# Replacements in a minibinder against YafQ

The starting design was an 88-residue minibinder that laid a strand and two helices against its target, the bacterial mRNA interferase YafQ. All structures and binding outcomes here are predictions, with no experimental measurements behind them.

Target sequence: MKLRTTTRFEKDYRKARESGRDISRLKYVMAWIASEEPLPPGLHDHPLLGMFKGRRECHLAGDWLLIYKLERGAVVFERTGNHSELFGR

Starting binder sequence: NDDDDEEDVGVDLSEEKKKLLKKIVKQLAKELKKEEKALKKGKGKKKEVLEELEEIKEEHMEQLVKLFDEFFEEYEKARKKAKKKKKQ

Computed backbone of the complex, before any changes:
Amino acid sequence: MKLRTTTRFEKDYRKARESGRDISRLKYVMAWIASEEPLPPGLHDHPLLGMFKGRRECHLAGDWLLIYKLERGAVVFERTGNHSELFGR
Amino acid sequence: NDDDDEEDVGVDLSEEKKKLLKKIVKQLAKELKKEEKALKKGKGKKKEVLEELEEIKEEHMEQLVKLFDEFFEEYEKARKKAKKKKKQ
Repeated sequence: MKLRTTTRFEKDYRKARESGRDISRLKYVMAWIASEEPLPPGLHDHPLLGMFKGRRECHLAGDWLLIYKLERGAVVFERTGNHSELFGR
Repeated sequence: NDDDDEEDVGVDLSEEKKKLLKKIVKQLAKELKKEEKALKKGKGKKKEVLEELEEIKEEHMEQLVKLFDEFFEEYEKARKKAKKKKKQ
């Protein structure tokens, strides 16, 4: 199984780290996704529609989201940030 | 070549490492189920149960992060190497 991130995710990650987000929580959820075990209900994991069709979203904390895609043999972490950054523009 | 990676910048997760991740995640899932059951039974102990579970979650979260940091660093190295190769 391959673990991949996009260039945009790396930029999002750096912004989250620089703004004081708890990066350990992000990595913890990424590790859970990589394990392929069902996510706990508290993460509110669900499929996305519209511009992110084919991806999934889960809630890391409060307004902090993680967008990822499940592919055959791979997990791709695509975006992370608040709702406005990801969907509002 | 059943894997059509257009970027091929990912990190392969070995079966050994995947087993370790699954083991820790399954233990954490069991603790979360214990939390859920305790909250259904507990009347005046909800706050104490939540505090105990937060501590347990922090311990398992730290374990997962350490394992994932190893994979993430391998990914960073592989990604930089792949980009240099394609730009040349």

In the binder's strand, V11 and L13 formed backbone hydrogen bonds with target L3 and M1. Its first helix ran past target W32, S35, E36 and E37. Its second helix set M61, L64, V65 and F68 against the target helix bearing Y28 and A31, while binder D69 and R79 formed salt bridges with target K27 and E10.

Each trial altered the best design so far, and its replacements were carried forward only if predicted binding improved.

## Trial 1: E7Q/K22N/K26E

The predicted verdict on E7Q/K22N/K26E was a greatly impaired binder. In the first helix, K22 and K26 had rested on target S35 and E37. The variant could not be placed reliably, but removing positive charges and adding a negative one beside target E36 and E37 may have caused repulsion.

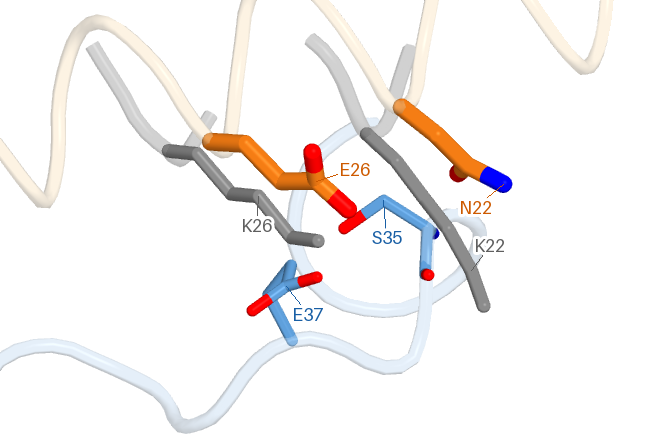
K22N and K26E near target S35 and E37, with old side chains gray, new ones orange and target residues blue. Dashes in these pictures mark polar contacts in a single prediction; a bond that most other predictions lack is treated as absent in the text.

## Trial 2: K26S/R79K

Computationally, the binder carrying K26S/R79K bound less well than the best design so far. Serine lost the contact with target E37. Lysine kept the salt bridge to target E10 but lost the hydrogen bond to target T7, perhaps because arginine's broader head group reaches two partners more easily.

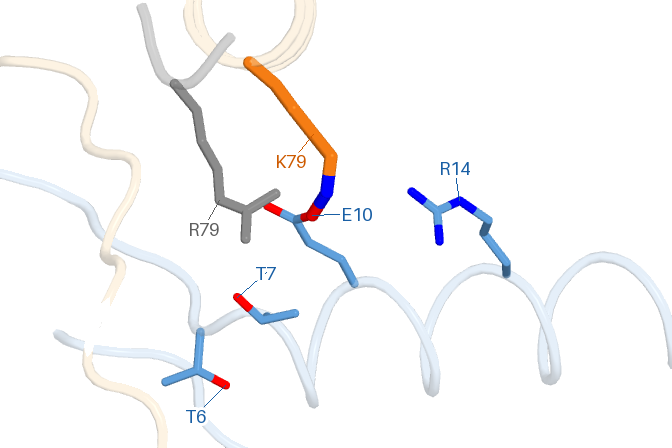
R79K near target T6, T7, E10 and R14.

## Trial 3: E7A/D69N/F71Y

For E7A/D69N/F71Y, the prediction was weakened binding. N69 offered target K27 a hydrogen bond in place of a salt bridge. New hydrogen bonds joined the binder's A7 backbone to target R4 and its Y71 to the backbone of target L3, but the lost charge pair may have outweighed them.

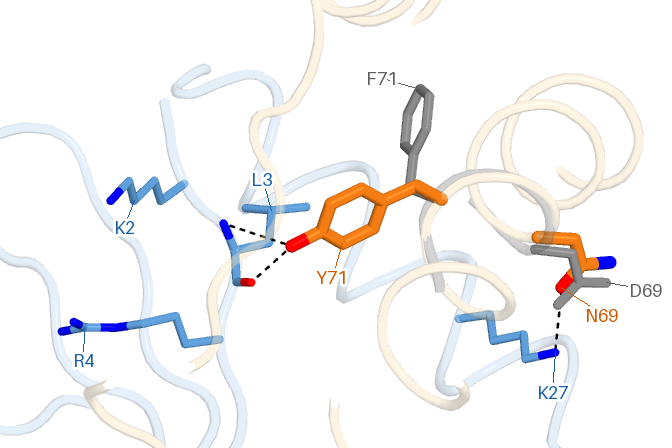
D69N and F71Y with target L3, R4 and K27.

## Trial 4: D5E/E76A

D5E/E76A left predicted binding essentially unchanged. Neither acid at binder loop position 5 held the target steadily. Alanine removed a negative charge close to target E10, which might have been expected to help, yet no net benefit appeared.

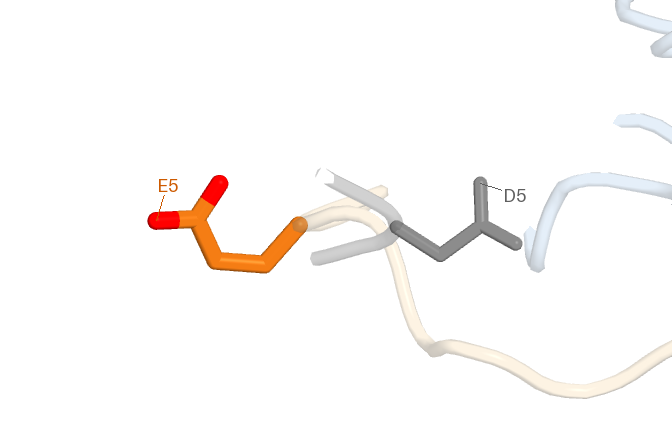
D5E, with the old binder laid onto the new pose and no target residue close enough to draw.

## Trial 5: D8Q/L13I/E62K

The D8Q/L13I/E62K variant was predicted to be an equivalent binder. Binder position 8 traded a salt bridge with target K2 for contacts with target R4 and V76, while position 13 shifted its packing from target M1 to L3. Binder K62 made no lasting contact. Added backbone bonds to target T5 and T7 brought no overall gain.

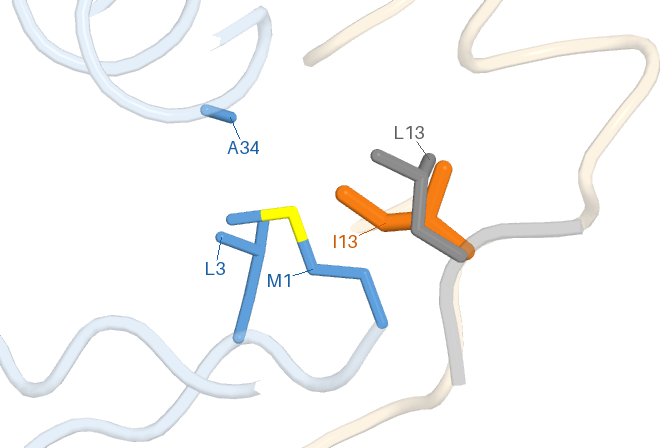
L13I among target M1, L3 and A34.

## Trial 6: K18A/K22R/K83R

In the calculations, K18A/K22R/K83R bound unfavorably compared with the best design so far. Alanine removed the first helix's packing and salt bridge at target E36. Binder R22 formed its own bridge to that glutamate, apparently an incomplete substitute, while position 83 remained unengaged.

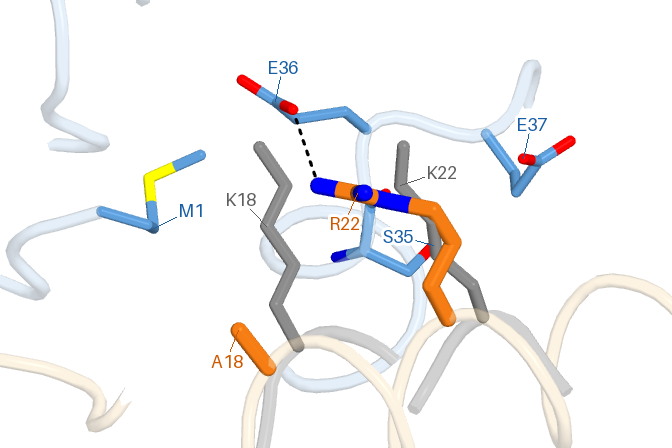
K18A and K22R near target M1, S35, E36 and E37.

## Trial 7: K18R/V65L

The computed call for K18R/V65L was weakened binding. Binder K18 had paired with target E36, and binder V65 had nestled among target S24, K27 and Y28. Both replacements kept the chemical character but added bulk. Crowding was therefore plausible, though no dependable structure emerged to show it.

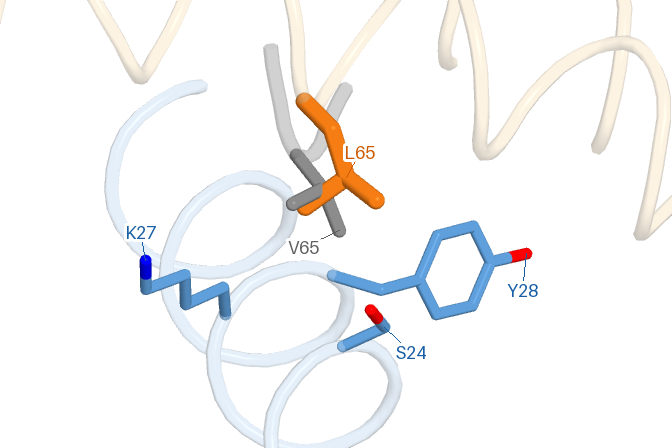
V65L beside target S24, K27 and Y28.

## Trial 8: L21F/V65F

L21F/V65F greatly weakened predicted binding. Aromatic rings replaced aliphatic side chains that had met target S35 and the patch around target Y28. The variant's placement was uncertain, but either rigid ring may have been too large to fit between the helices.

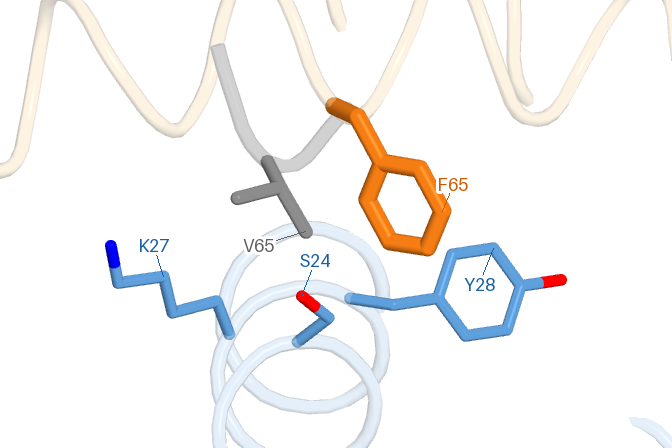
V65F beside target S24, K27 and Y28.

## Trial 9: V11Q/D12N

The modelled verdict on V11Q/D12N was an impaired binder. Q11 preserved the strand's backbone bond to target L3, but binder N12 only grazed target K2, where aspartate had packed. Contacts with target M1, A31 and P40 were lost elsewhere, suggesting a loosening that spread beyond the strand.

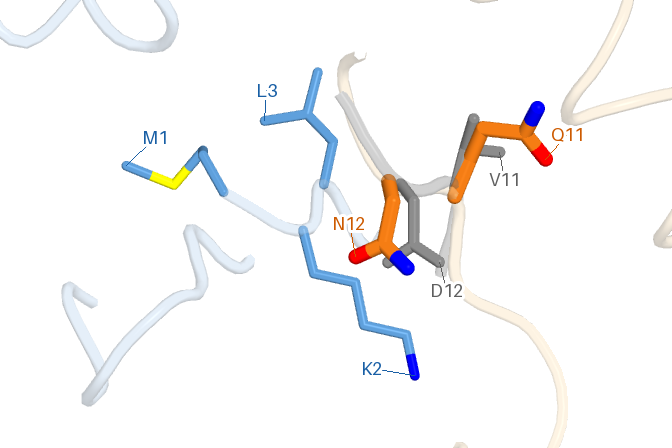
V11Q and D12N alongside target M1, K2 and L3.

## Trial 10: K26E/D69E/F71L

Computationally, the binder carrying K26E/D69E/F71L bound far less well than the best design so far. No trustworthy arrangement was found. As in trial 1, K26E put an acid where lysine had touched target E37, making repulsion a reasonable suspect. Lengthening binder D69, the partner of target K27, or shrinking binder F71 could also have contributed.

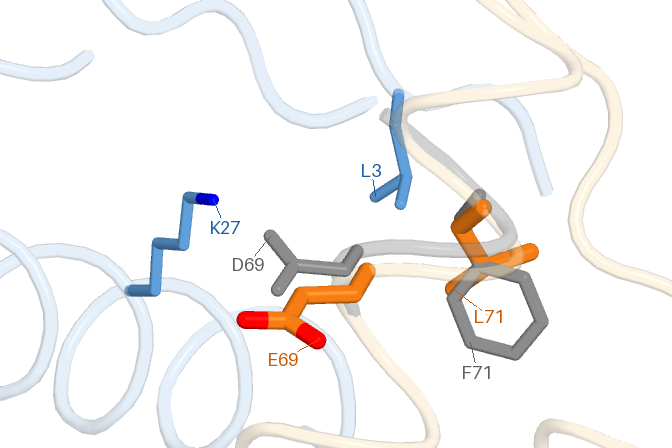
D69E and F71L with target L3 and K27.

## Trial 11: D2W/D12Y

For D2W/D12Y, the prediction was roughly unchanged binding. From a previously unengaged loop position, tryptophan reached a largely hydrophobic patch including target F52, I67, L86 and F87. Tyrosine lay against target M1 instead of K2. The contacts did not explain why the wider interface gave no advantage.

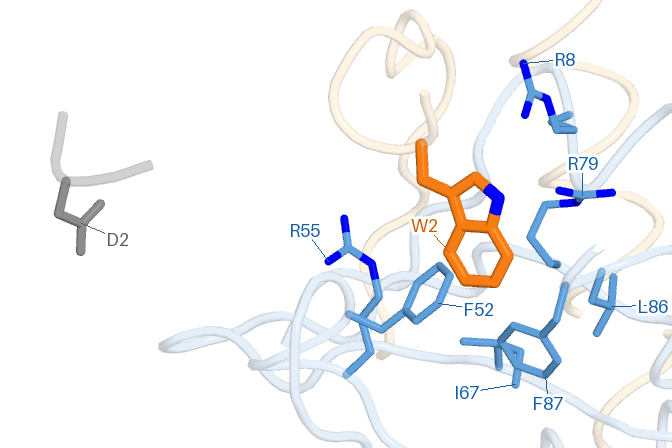
D2W near target F52, R55, I67, L86 and F87, with the old binder laid onto the new pose.

## Trial 12: M61A/V65A

M61A/V65A weakened predicted binding. Binder A61 still touched target Y28, but position 65 kept only target K27, losing S24 and Y28. The small methyl groups probably left the space between the helices underfilled. The starting design remained the best so far.

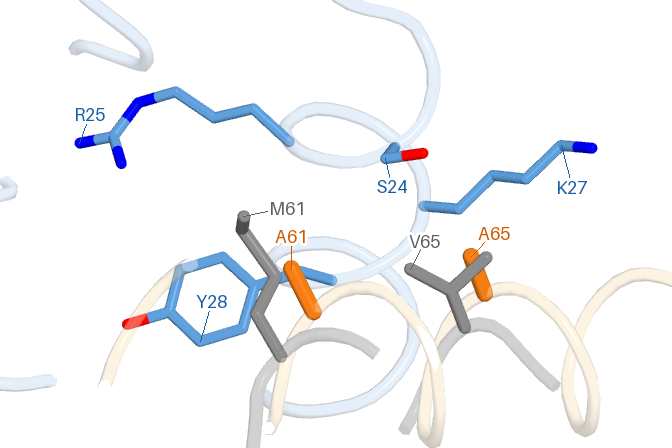
M61A and V65A facing target S24, R25, K27 and Y28.

## Trial 13: D8Q/D12Q/Y75L

The D8Q/D12Q/Y75L variant was predicted to be an improved binder. In the strand, Q8 lay against target R4 and V76, and binder Q12 hydrogen-bonded to the backbone of target M1. In the second helix, leucine gave up tyrosine's hydrogen bond to target T5. Meanwhile, the binder's loop residues D4 and D5 gained backbone hydrogen bonds along target T7 and R8.

Glutamine is long, neutral and able both to pack and to hydrogen-bond, which may suit this edge, and the smaller leucine may have let the loop settle. No single replacement could be credited, and all three were carried forward.

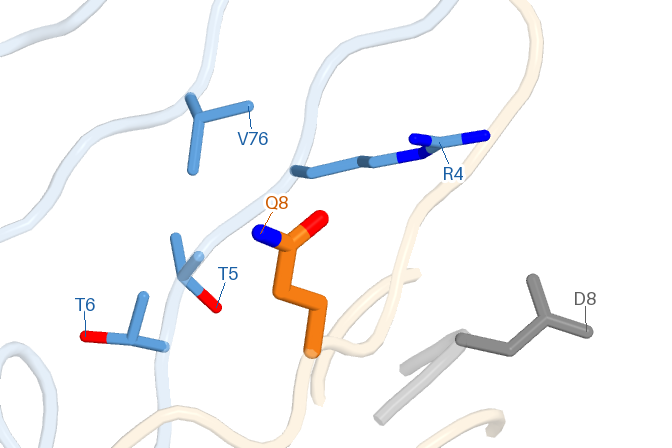
D8Q near target R4, T5, T6 and V76, with the old binder laid onto the new pose.

## Trial 14: D5E/Q12E/F68M

In the calculations, D5E/Q12E/F68M bound comparably to the new best design. Binder E12 kept the bond to target M1, and methionine still covered target M30 and A31, suggesting that a flexible hydrophobic group could serve there. Binder position 5 lost its backbone bonds and its salt bridges with target R8 and K11, without evident net cost.

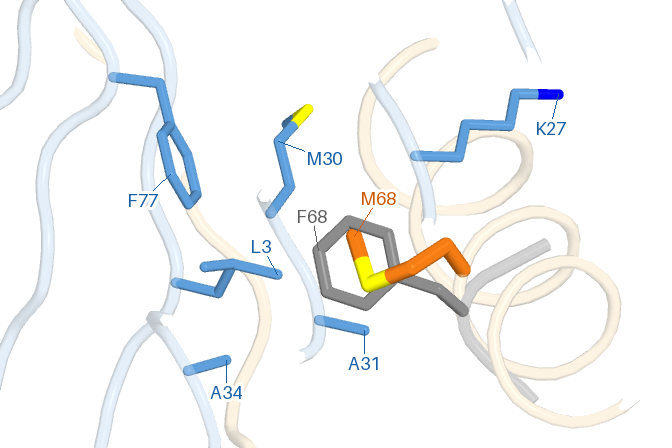
F68M among target L3, K27, M30 and A31.

## Trial 15: E7D/Q12S/L13H

The computed call for E7D/Q12S/L13H was greatly weakened binding. Binder D7 and H13 kept their backbone pairing, but serine lost glutamine's bond to target M1, and binder D4 and D5 lost their backbone bonds. Serine may have been too short, and polar histidine a poor neighbor for target L3.

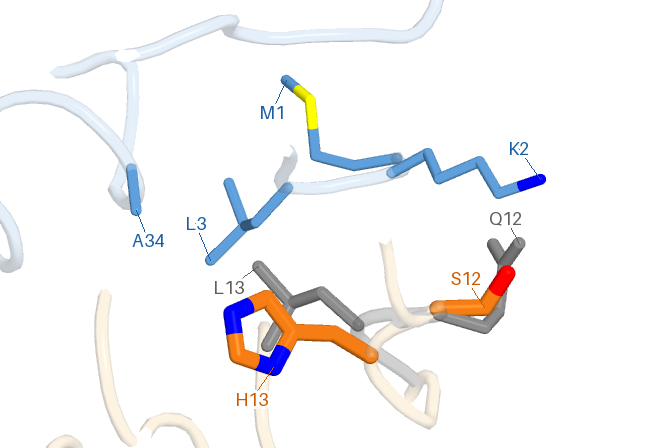
Q12S and L13H near target M1, K2, L3 and A34.

## Trial 16: D5G/L75Y

D5G/L75Y weakened predicted binding. Glycine lost the loop's hold on target T7, R8 and K11, while the restored tyrosine rested on target T5 and E10. Since losing the position 5 contacts had been tolerated in trial 14, tyrosine's bulk or glycine's flexibility may have mattered more.

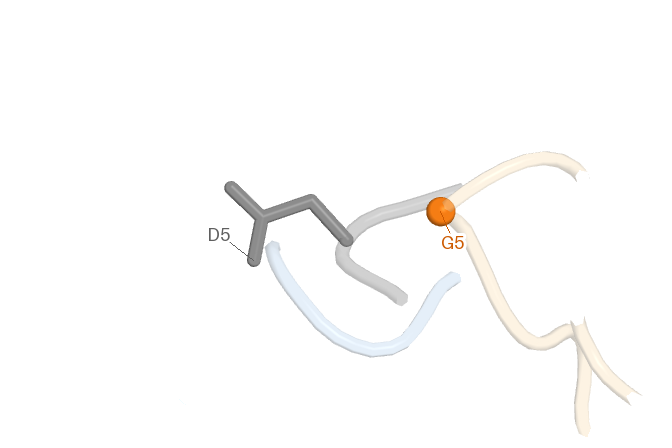
D5G, with the old binder laid onto the new pose and no target residue near enough to show.

## Trial 17: V65Y/F72Q/R79K

The predicted verdict on V65Y/F72Q/R79K was a severely impaired binder. Tyrosine hydrogen-bonded to target S24 but lost valine's packing on target K27 and Y28. Glutamine only brushed target Y13, where phenylalanine had covered target Y13, K27 and M30, and lysine scarcely reached target E10. The second helix probably fitted poorly at several points, and the binder's loop also lost backbone bonds.

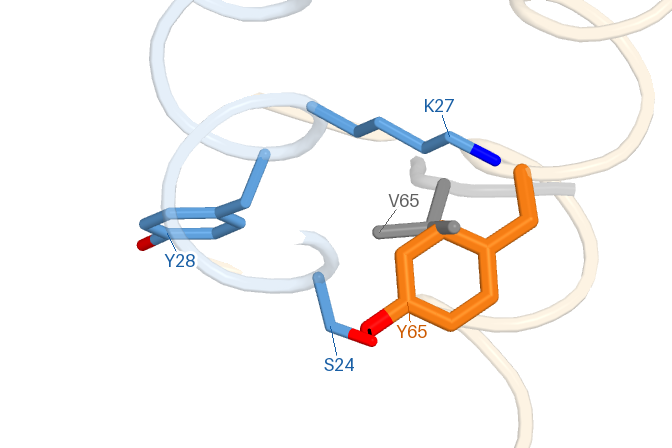
V65Y beside target S24, K27 and Y28.

## Trial 18: L13I/F72M

Computationally, the binder carrying L13I/F72M bound favorably compared with the best design so far. Isoleucine kept the backbone bond to target M1 but packed only on target L3, and methionine touched only target Y13. Elsewhere, binder V11, K18 and F68 gained packing on target L3, M1 and K27, respectively.

Isoleucine favors strands and methionine is flexible, so together they may have let other residues settle closer. L13I had also appeared in the neutral trial 5, and neither replacement was tested alone. Both were carried forward.

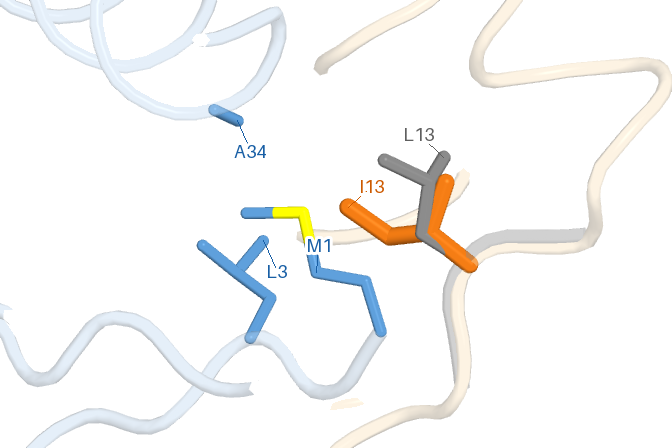
L13I with target M1, L3 and A34.

## Trial 19: D5H/V65N/L75S

For D5H/V65N/L75S, the prediction was greatly weakened binding. Histidine lost the loop's contacts with target T7, R8 and K11, asparagine only skimmed target K27, and serine made little contact. New contacts from binder residues 48 to 50 to target R25 and P40 suggested a shifted binder, possibly because polar asparagine could not reproduce valine's packing.

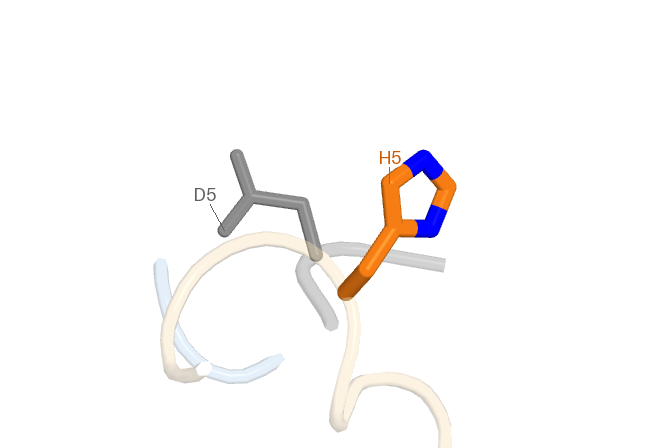
D5H, with the old binder laid onto the new pose and no target residue within drawing range.

## The design carrying D8Q/D12Q/L13I/F72M/Y75L

The overall best design came from trial 18. Its predicted binding was far better than that of the starting design, and its interface was modelled with confidence.

Final binder sequence: NDDDDEEQVGVQISEEKKKLLKKIVKQLAKELKKEEKALKKGKGKKKEVLEELEEIKEEHMEQLVKLFDEFMEELEKARKKAKKKKKQ

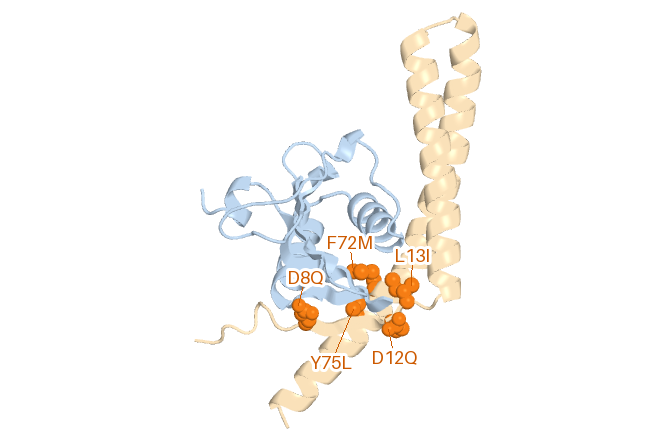
The whole final complex, with the target pale blue, the binder pale orange and side chains that differ from the start as orange spheres.

The predictions favored a binder whose strand and preceding loop paired, backbone to backbone, along target M1 to R8. The preferred combination had glutamines at binder positions 8 and 12, with branched hydrophobic residues at 11 and 13 against target L3.

In the binder's second helix, they favored nonpolar M61, L64 and V65 around target Y28, phenylalanine or possibly methionine at 68, methionine at 72 and leucine at 75. In its first helix, V25, L28 and L32 covered target W32, though these were never varied. Binder K18, K26, D69 and R79 supplied opposite charges beside target E36, E37, K27 and E10, respectively.

Because replacements always came in groups, the warnings remain inferences. The predictions argued against an acid at binder position 26, lysine at 79, polar replacements at 11, 13 or 72, and changes to K18 or D69. Most consistently, they favored keeping valine at 65, where every larger, smaller or more polar substitute belonged to a design with weaker predicted binding.